# A nanobody against an antibiotic biosynthesis monooxygenase

The target was an antibiotic biosynthesis monooxygenase from the Terrabacteria group, possibly a single domain of the full protein. Its site combined a helical surface with an adjoining stretch of strand, and the binder was a 113-residue nanobody.

Target sequence: MGFRRAPLNDLYTHGRWVVKEGAQEKLRAAWQEFAEWTSENVPGAIPGQARLLEDLDDPRVFYSFGPWESLEAIAAWRANPGFQERIGRIREVLDSVETHTLRTVVAR

Starting nanobody: EVQLVESGGGVVQPGGSLRLSCVASRIDYRIYLMAWYRQTPGNQRDWLATILRSGTTVYADSVKGRFTVSRDNAKNTVYLQMNSLRPEDTALYYCRDEIFDYWGQGTLVTVSS

This is the structural model for those sequences.
Amino acid sequence: MGFRRAPLNDLYTHGRWVVKEGAQEKLRAAWQEFAEWTSENVPGAIPGQARLLEDLDDPRVFYSFGPWESLEAIAAWRANPGFQERIGRIREVLDSVETHTLRTVVAR
Amino acid sequence: EVQLVESGGGVVQPGGSLRLSCVASRIDYRIYLMAWYRQTPGNQRDWLATILRSGTTVYADSVKGRFTVSRDNAKNTVYLQMNSLRPEDTALYYCRDEIFDYWGQGTLVTVSS
Repeated sequence: MGFRRAPLNDLYTHGRWVVKEGAQEKLRAAWQEFAEWTSENVPGAIPGQARLLEDLDDPRVFYSFGPWESLEAIAAWRANPGFQERIGRIREVLDSVETHTLRTVVAR
Repeated sequence: EVQLVESGGGVVQPGGSLRLSCVASRIDYRIYLMAWYRQTPGNQRDWLATILRSGTTVYADSVKGRFTVSRDNAKNTVYLQMNSLRPEDTALYYCRDEIFDYWGQGTLVTVSS
């Protein structure tokens, strides 16, 4: 019953973020600013639905996802100088990052 | 240091074609989320196309239908096939890793009669 949900989002960006030892709060703060900047400045980001999730099995690992209107919007986001400024600052607190561009193939 | 190396630039007449290559030379670096840009003197670099690891592509309107990006992950190489070239395509062409912000040195394409 409570599983009826918002309309299907088709496209997501996803990140796996591995922070340097002790840098969890730095990542949270930087990612929050990045998400707020994205929502305010990048056409085609779907507002209010981006998430940064901590991995309860590994305290240095975080996962993110956010829905997008189109592949063109994602490309424009990554080409934006503001993206590089923010991702550059985030990279300073990471041991590694991996990203994916995903399409929904099943929704319930 | 990560070295993305573009090649294949040159002088071509309007209507002509060129194929650019971008290869990463470090063995411990694999091309990831790659894009092509171009730059004319005094201007910002303009985004042209992005290619995902899967081969999925996205193009700027200015080059859609004329330019095709492709990749060969085994050779650690991205290609830009440019057809129906116009004088306004004259520029220095760069490849870039969009996540790690690695750039090549650029390869010059001149389109003139």

All structures and outcomes here were computed, and none was tested by experiment. Residues are numbered sequentially along each chain, not by an antibody scheme.

The helical part of the target's site ran from Leu71 to Arg91, and the strand part from Val97 to Thr101. Each mutant carried one change and was compared with the baseline, the best design up to that point.

## The CDR2 side of the interface

With R53N, the binder's predicted hold on the target loosened sharply. The binder's Arg53 had formed a salt bridge with target Glu98 and a hydrogen bond to target His100, and the mutant could not be docked with confidence. Asparagine is polar but short and neutral, so it probably lacked the reach and charge for that role.

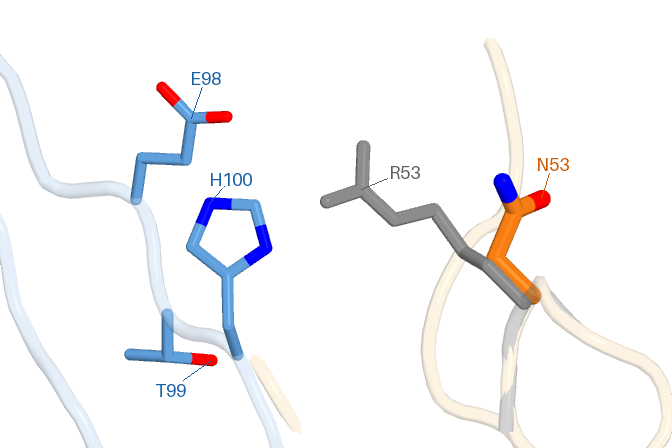
R53N overlaid on the baseline pose near target Glu98, Thr99 and His100, with the old side chain gray, the new one orange and target residues blue. The close-ups each come from a single predicted structure, whose polar contacts are dashed; the discussion ignores those that don't recur across predictions.

Introducing L52Q greatly decreased the predicted affinity. The binder's Leu52 had rested against target Thr101, whereas the glutamine mutant found no reliable position. A polar amide may have been a poor substitute in a spot that relied on nonpolar packing.

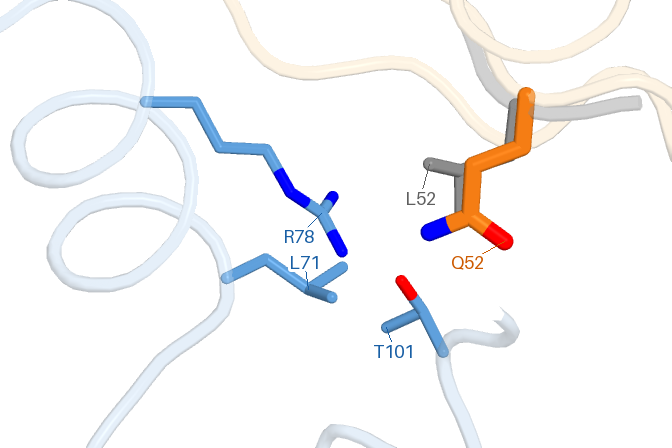
L52Q overlaid on the baseline pose, with target Leu71, Arg78 and Thr101.

As far as modelled binding went, R53L was highly detrimental, and the binder's placement became uncertain. Leucine can neither pair with target Glu98 nor hydrogen-bond to His100 through its side chain. Since polar and nonpolar replacements had both fared badly, arginine's length and positive charge were probably what counted.

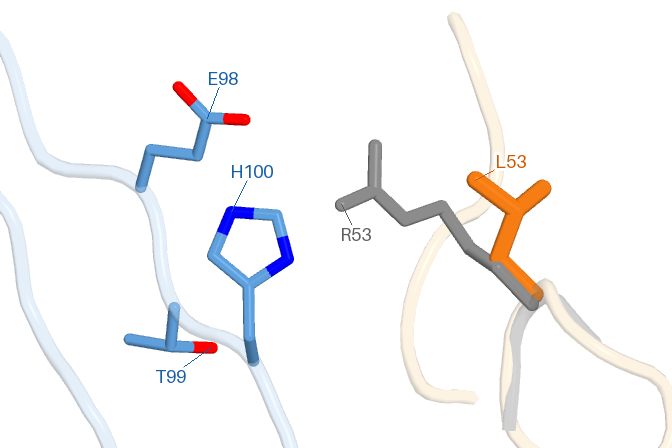
R53L overlaid on the baseline pose, with target Glu98, Thr99 and His100.

With V58P, the computed hold became much weaker. The binder's Val58 had lain against target Leu71, Glu72 and Ala75, but the mutant had no dependable binding mode. Proline removes a backbone NH and restricts the chain, which may have disturbed a close fit to the helix.

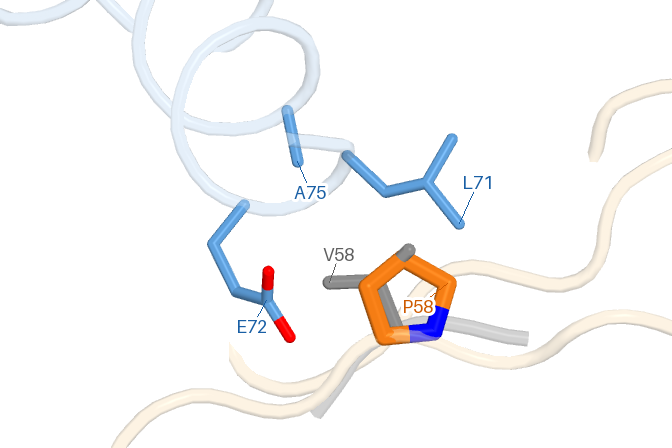
V58P beside target Leu71, Glu72 and Ala75.

## Packing along the strand and helices

Introducing F100W into CDR3 left the predicted affinity essentially unchanged, and the change was not kept. Tryptophan leaned on target Val97 just as phenylalanine had, and the binder's Ile99 picked up a contact with target Thr99. The position seemed to have room for a larger ring without rewarding it.

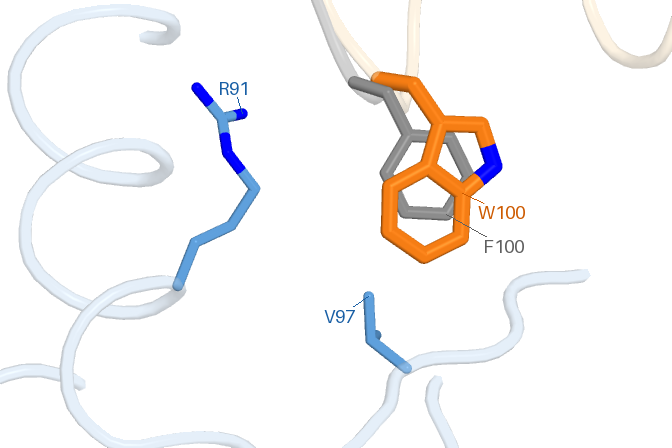
F100W beside target Arg91 and Val97.

For predicted binding, L52F was strongly detrimental. In place of the binder's Leu52 packing on target Thr101, there was no trustworthy pose. Phenylalanine is nonpolar but larger and flatter, so together with the glutamine result this suggested a need for leucine's shape as well as its hydrophobicity.

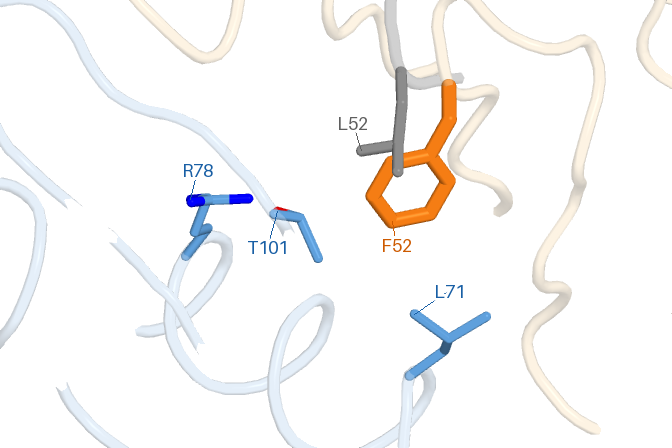
L52F beside target Leu71, Arg78 and Thr101.

With L33V in CDR1, the modelled hold tightened, and this mutant became the baseline. Valine touched target Arg78, as leucine had. Elsewhere in the binder, Ile99 gained packing against target Thr99, while framework Tyr37 lost its contact with target Ala79. The smaller side chain may have let the loops settle closer to the strand, although the same Thr99 contact had brought no benefit with F100W.

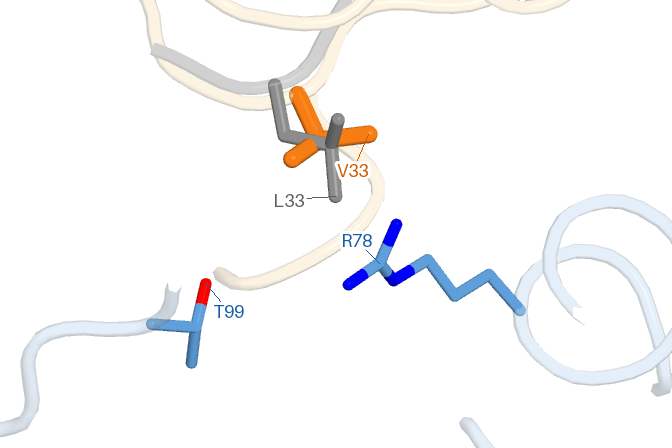
L33V beside target Arg78 and Thr99.

Introducing V58L lowered the expected affinity steeply. The packing of binder Val58 against the target helix gave way to an unreliable pose. Leucine is longer and branches farther from the backbone, so this result and the proline one pointed to a spot closely matched to valine.

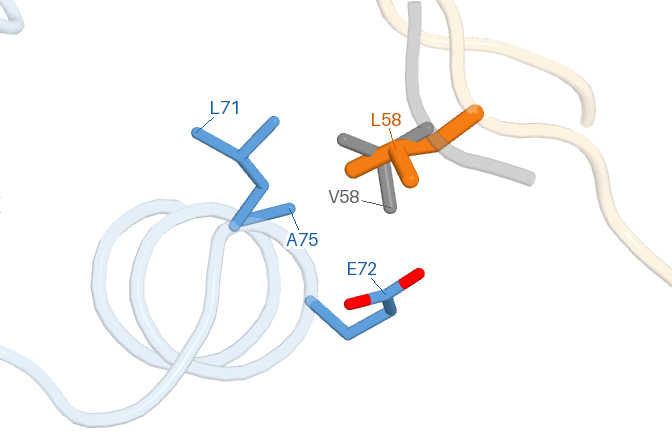
V58L beside target Leu71, Glu72 and Ala75.

## CDR1 and CDR3 around the target's Thr99 and Gln84

In terms of computed binding, Y32K was very harmful. The binder's Tyr32 had hydrogen-bonded to the backbone of target Thr99. Lysine made no lasting contact with the target, and the binder's Arg53 bonded to that backbone instead. The missing tyrosine bond was an obvious suspect, but one substitution could not separate its loss from the effect of adding a flexible, charged side chain.

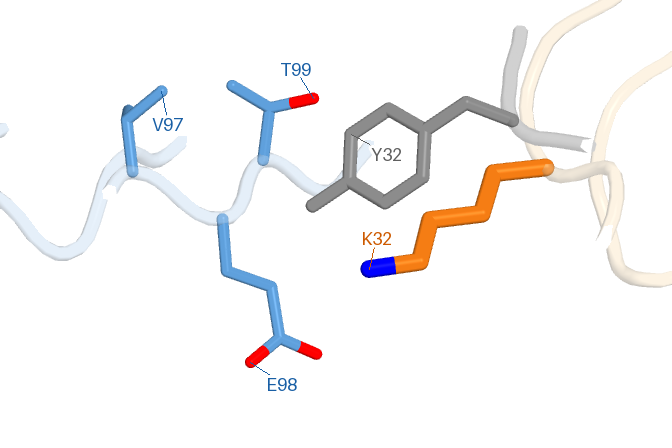
Y32K beside target Val97, Glu98 and Thr99.

With E98Q, the predicted hold slackened considerably. Like the binder's original Glu98, glutamine packed against target Arg78 and used its backbone to hydrogen-bond to target Gln84. With those contacts intact, the likeliest cause was the loss of a negative charge near Arg78, although no salt bridge had been seen there.

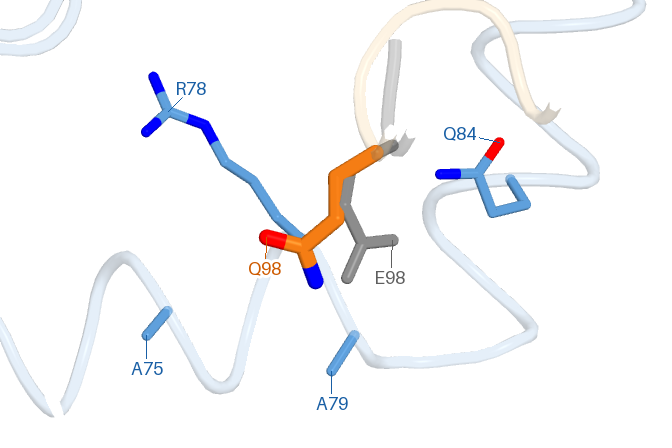
E98Q beside target Ala75, Arg78, Ala79 and Gln84.

Introducing I99V caused a large fall in predicted affinity. The binder's Ile99 had packed against target Thr99 and made a backbone hydrogen bond to target Arg91, while the mutant could not be placed with any certainty. Valine is just one carbon smaller, which suggested that isoleucine's full length was needed.

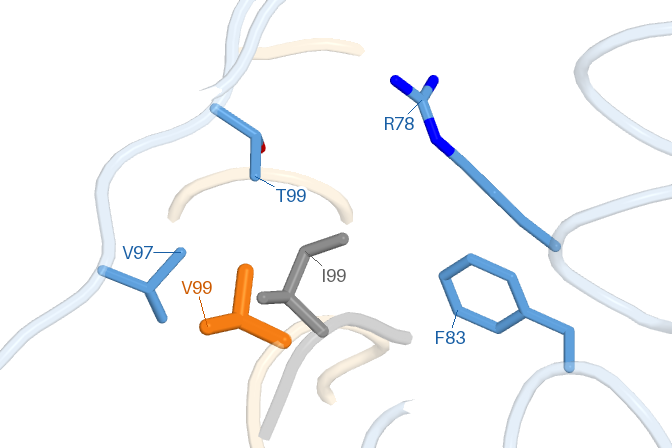
I99V overlaid on the baseline pose, with target Arg78, Phe83, Val97 and Thr99.

As far as modelled binding was concerned, Y32P was beneficial, and it joined L33V in the baseline. Proline gave up tyrosine's bond to the backbone of target Thr99 and made no persistent contact, while binder Arg53 took over that bond. Lysine had produced the same exchange with the opposite outcome, so the contacts did not explain the gain, and the tyrosine bond was evidently dispensable. Proline may have stiffened CDR1 in a useful shape.

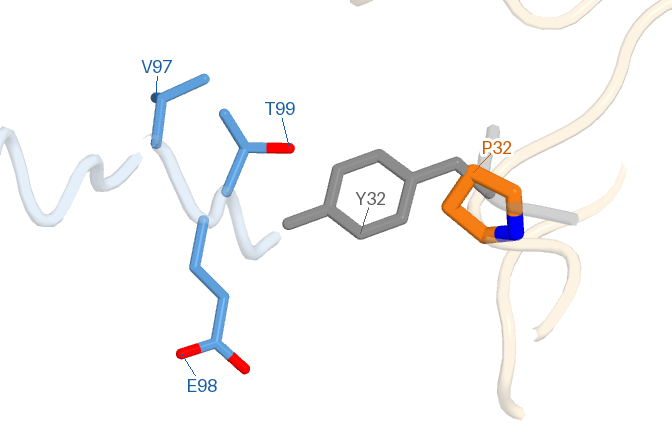
Y32P beside target Val97, Glu98 and Thr99.

With I99V on this new baseline, the computed hold loosened greatly. Valine kept the backbone bond to target Arg91 but lost isoleucine's packing against target Phe83 and Thr99, and binder Glu98 lost its bond to target Gln84. New hydrogen bonds, from binder Arg96 to the target's Arg78 backbone and from the binder's Phe100 backbone to target Arg91, apparently could not compensate.

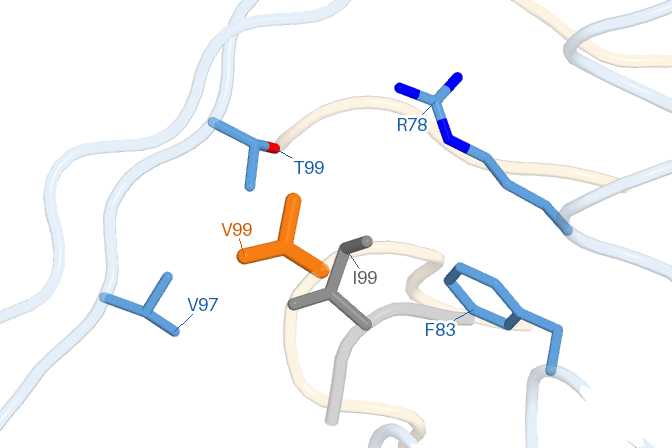
I99V beside target Arg78, Phe83, Val97 and Thr99.

## Contacts with the target's helices

Introducing T56I into CDR2 increased the predicted affinity, and the change was carried forward with Y32P and L33V. Threonine and isoleucine both only grazed target Leu71, and binder Val58 lost its contact with target Ala75. A nonpolar neighbor may have suited Leu71 better than a hydroxyl did, but the contacts offered no clear explanation.

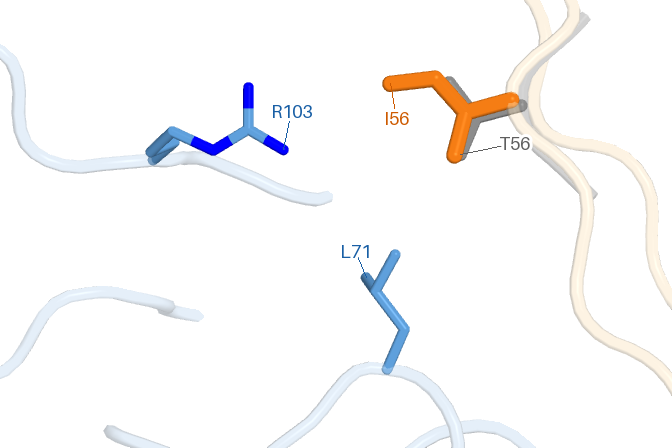
T56I beside target Leu71 and Arg103.

For expected binding, I99V in the baseline containing Ile56 was severely detrimental. Isoleucine had packed against target Phe83 and Thr99 and bonded to Arg91, whereas valine merely brushed target Arg91, Val97 and Thr99. The binder also lost the bond from its Glu98 to target Gln84 and the packing of its Phe100 on target Arg91. Ile99 thus appeared to help seat its CDR3 neighbors.

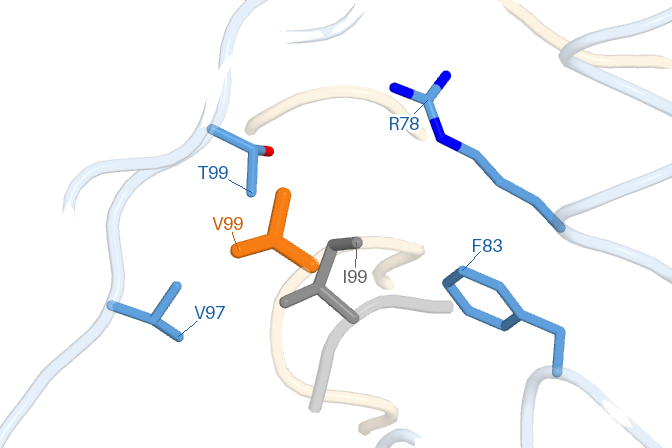
I99V beside target Arg78, Phe83, Val97 and Thr99.

With V33I, the modelled hold weakened markedly. By then the binder's Val33 was only skimming target Arg78, and isoleucine added faint contacts with target Thr99 and Thr101 but no firm packing. Valine had now outperformed both leucine and isoleucine, which suggested that space here was limited.

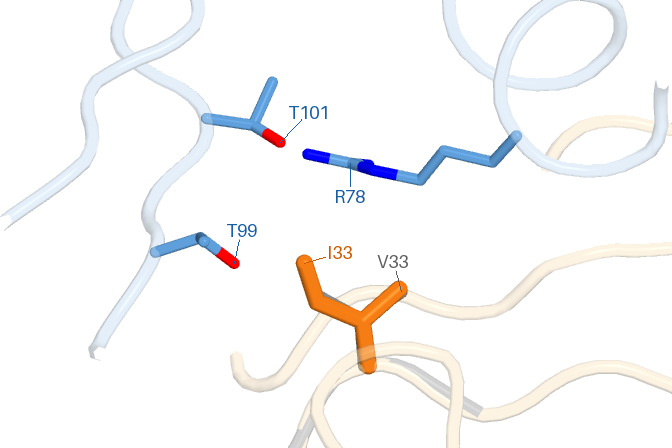
V33I beside target Arg78, Thr99 and Thr101.

Introducing E98D sharply reduced the computed affinity. Aspartate still lay against target Arg78 but lost glutamate's backbone bond to target Gln84. Binder Ile99 also came away from target Phe83, while binder Arg96 gained a bond to the Arg78 backbone. Aspartate kept the charge and glutamine had kept the length, so the position probably needed both.

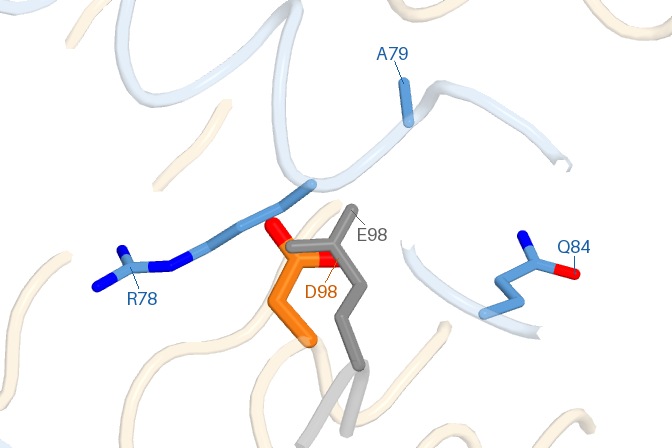
E98D beside target Arg78, Ala79 and Gln84.

As far as predicted binding went, R96L was about neutral, and the baseline kept its arginine. The binder's Arg96 had rested on target Gln84, while leucine made no consistent contact. That interaction therefore seemed to contribute little.

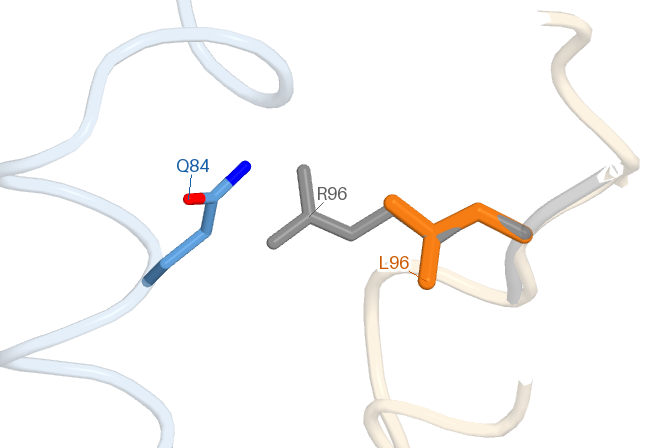
R96L beside target Gln84.

## The interface as a whole

The best design carried Y32P, L33V and T56I. It was predicted to bind far better than the starting nanobody, and its modelled interface was a confident one.

Final nanobody: EVQLVESGGGVVQPGGSLRLSCVASRIDYRIPVMAWYRQTPGNQRDWLATILRSGITVYADSVKGRFTVSRDNAKNTVYLQMNSLRPEDTALYYCRDEIFDYWGQGTLVTVSS

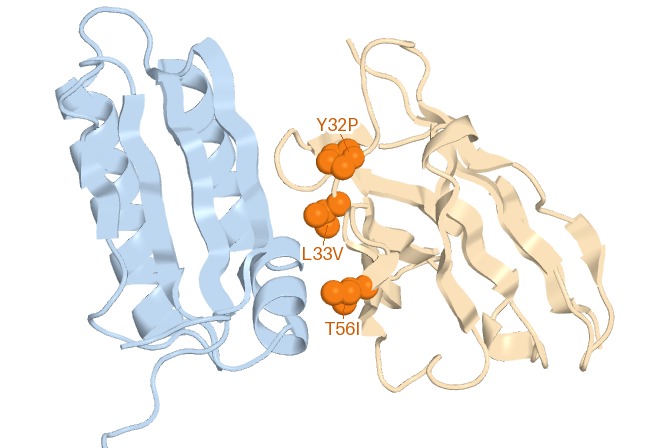
The final complex, with the target pale blue, the binder pale orange and the side chains that differ from the start shown as orange spheres.

In that model, CDR3 spanned the helices and the strand. Binder Glu98 met target Arg78 and Gln84, Ile99 met Phe83, Arg91 and Thr99, and Phe100 met Arg91 and Val97, while binder Arg96 and Asp101 lay against target Gln84. In CDR2, Leu52 covered target Thr101 and Val58 covered target Leu71 and Glu72. Framework Trp47 packed on target Ala75 and Ala79, and Tyr37 was back on Ala79, although neither framework position was varied.

The predictions favored a closely fitted set of binder side chains at the main contacts: leucine at 52, valine at 58, glutamate at 98 and isoleucine at 99. They also favored arginine at 53, although it was tested only in the starting design and was not among the final model's main contacts. Either phenylalanine or tryptophan served at 100, and 96 tolerated leucine. The gains came at positions with little direct contact, from proline at 32, a small valine at 33 and nonpolar isoleucine at 56. The predictions argued against lysine at 32, extra bulk at 33, 52 or 58, a polar amide at 52, proline at 58, removing the charge at 53 or 98, and shortening 98 or 99 by even one carbon.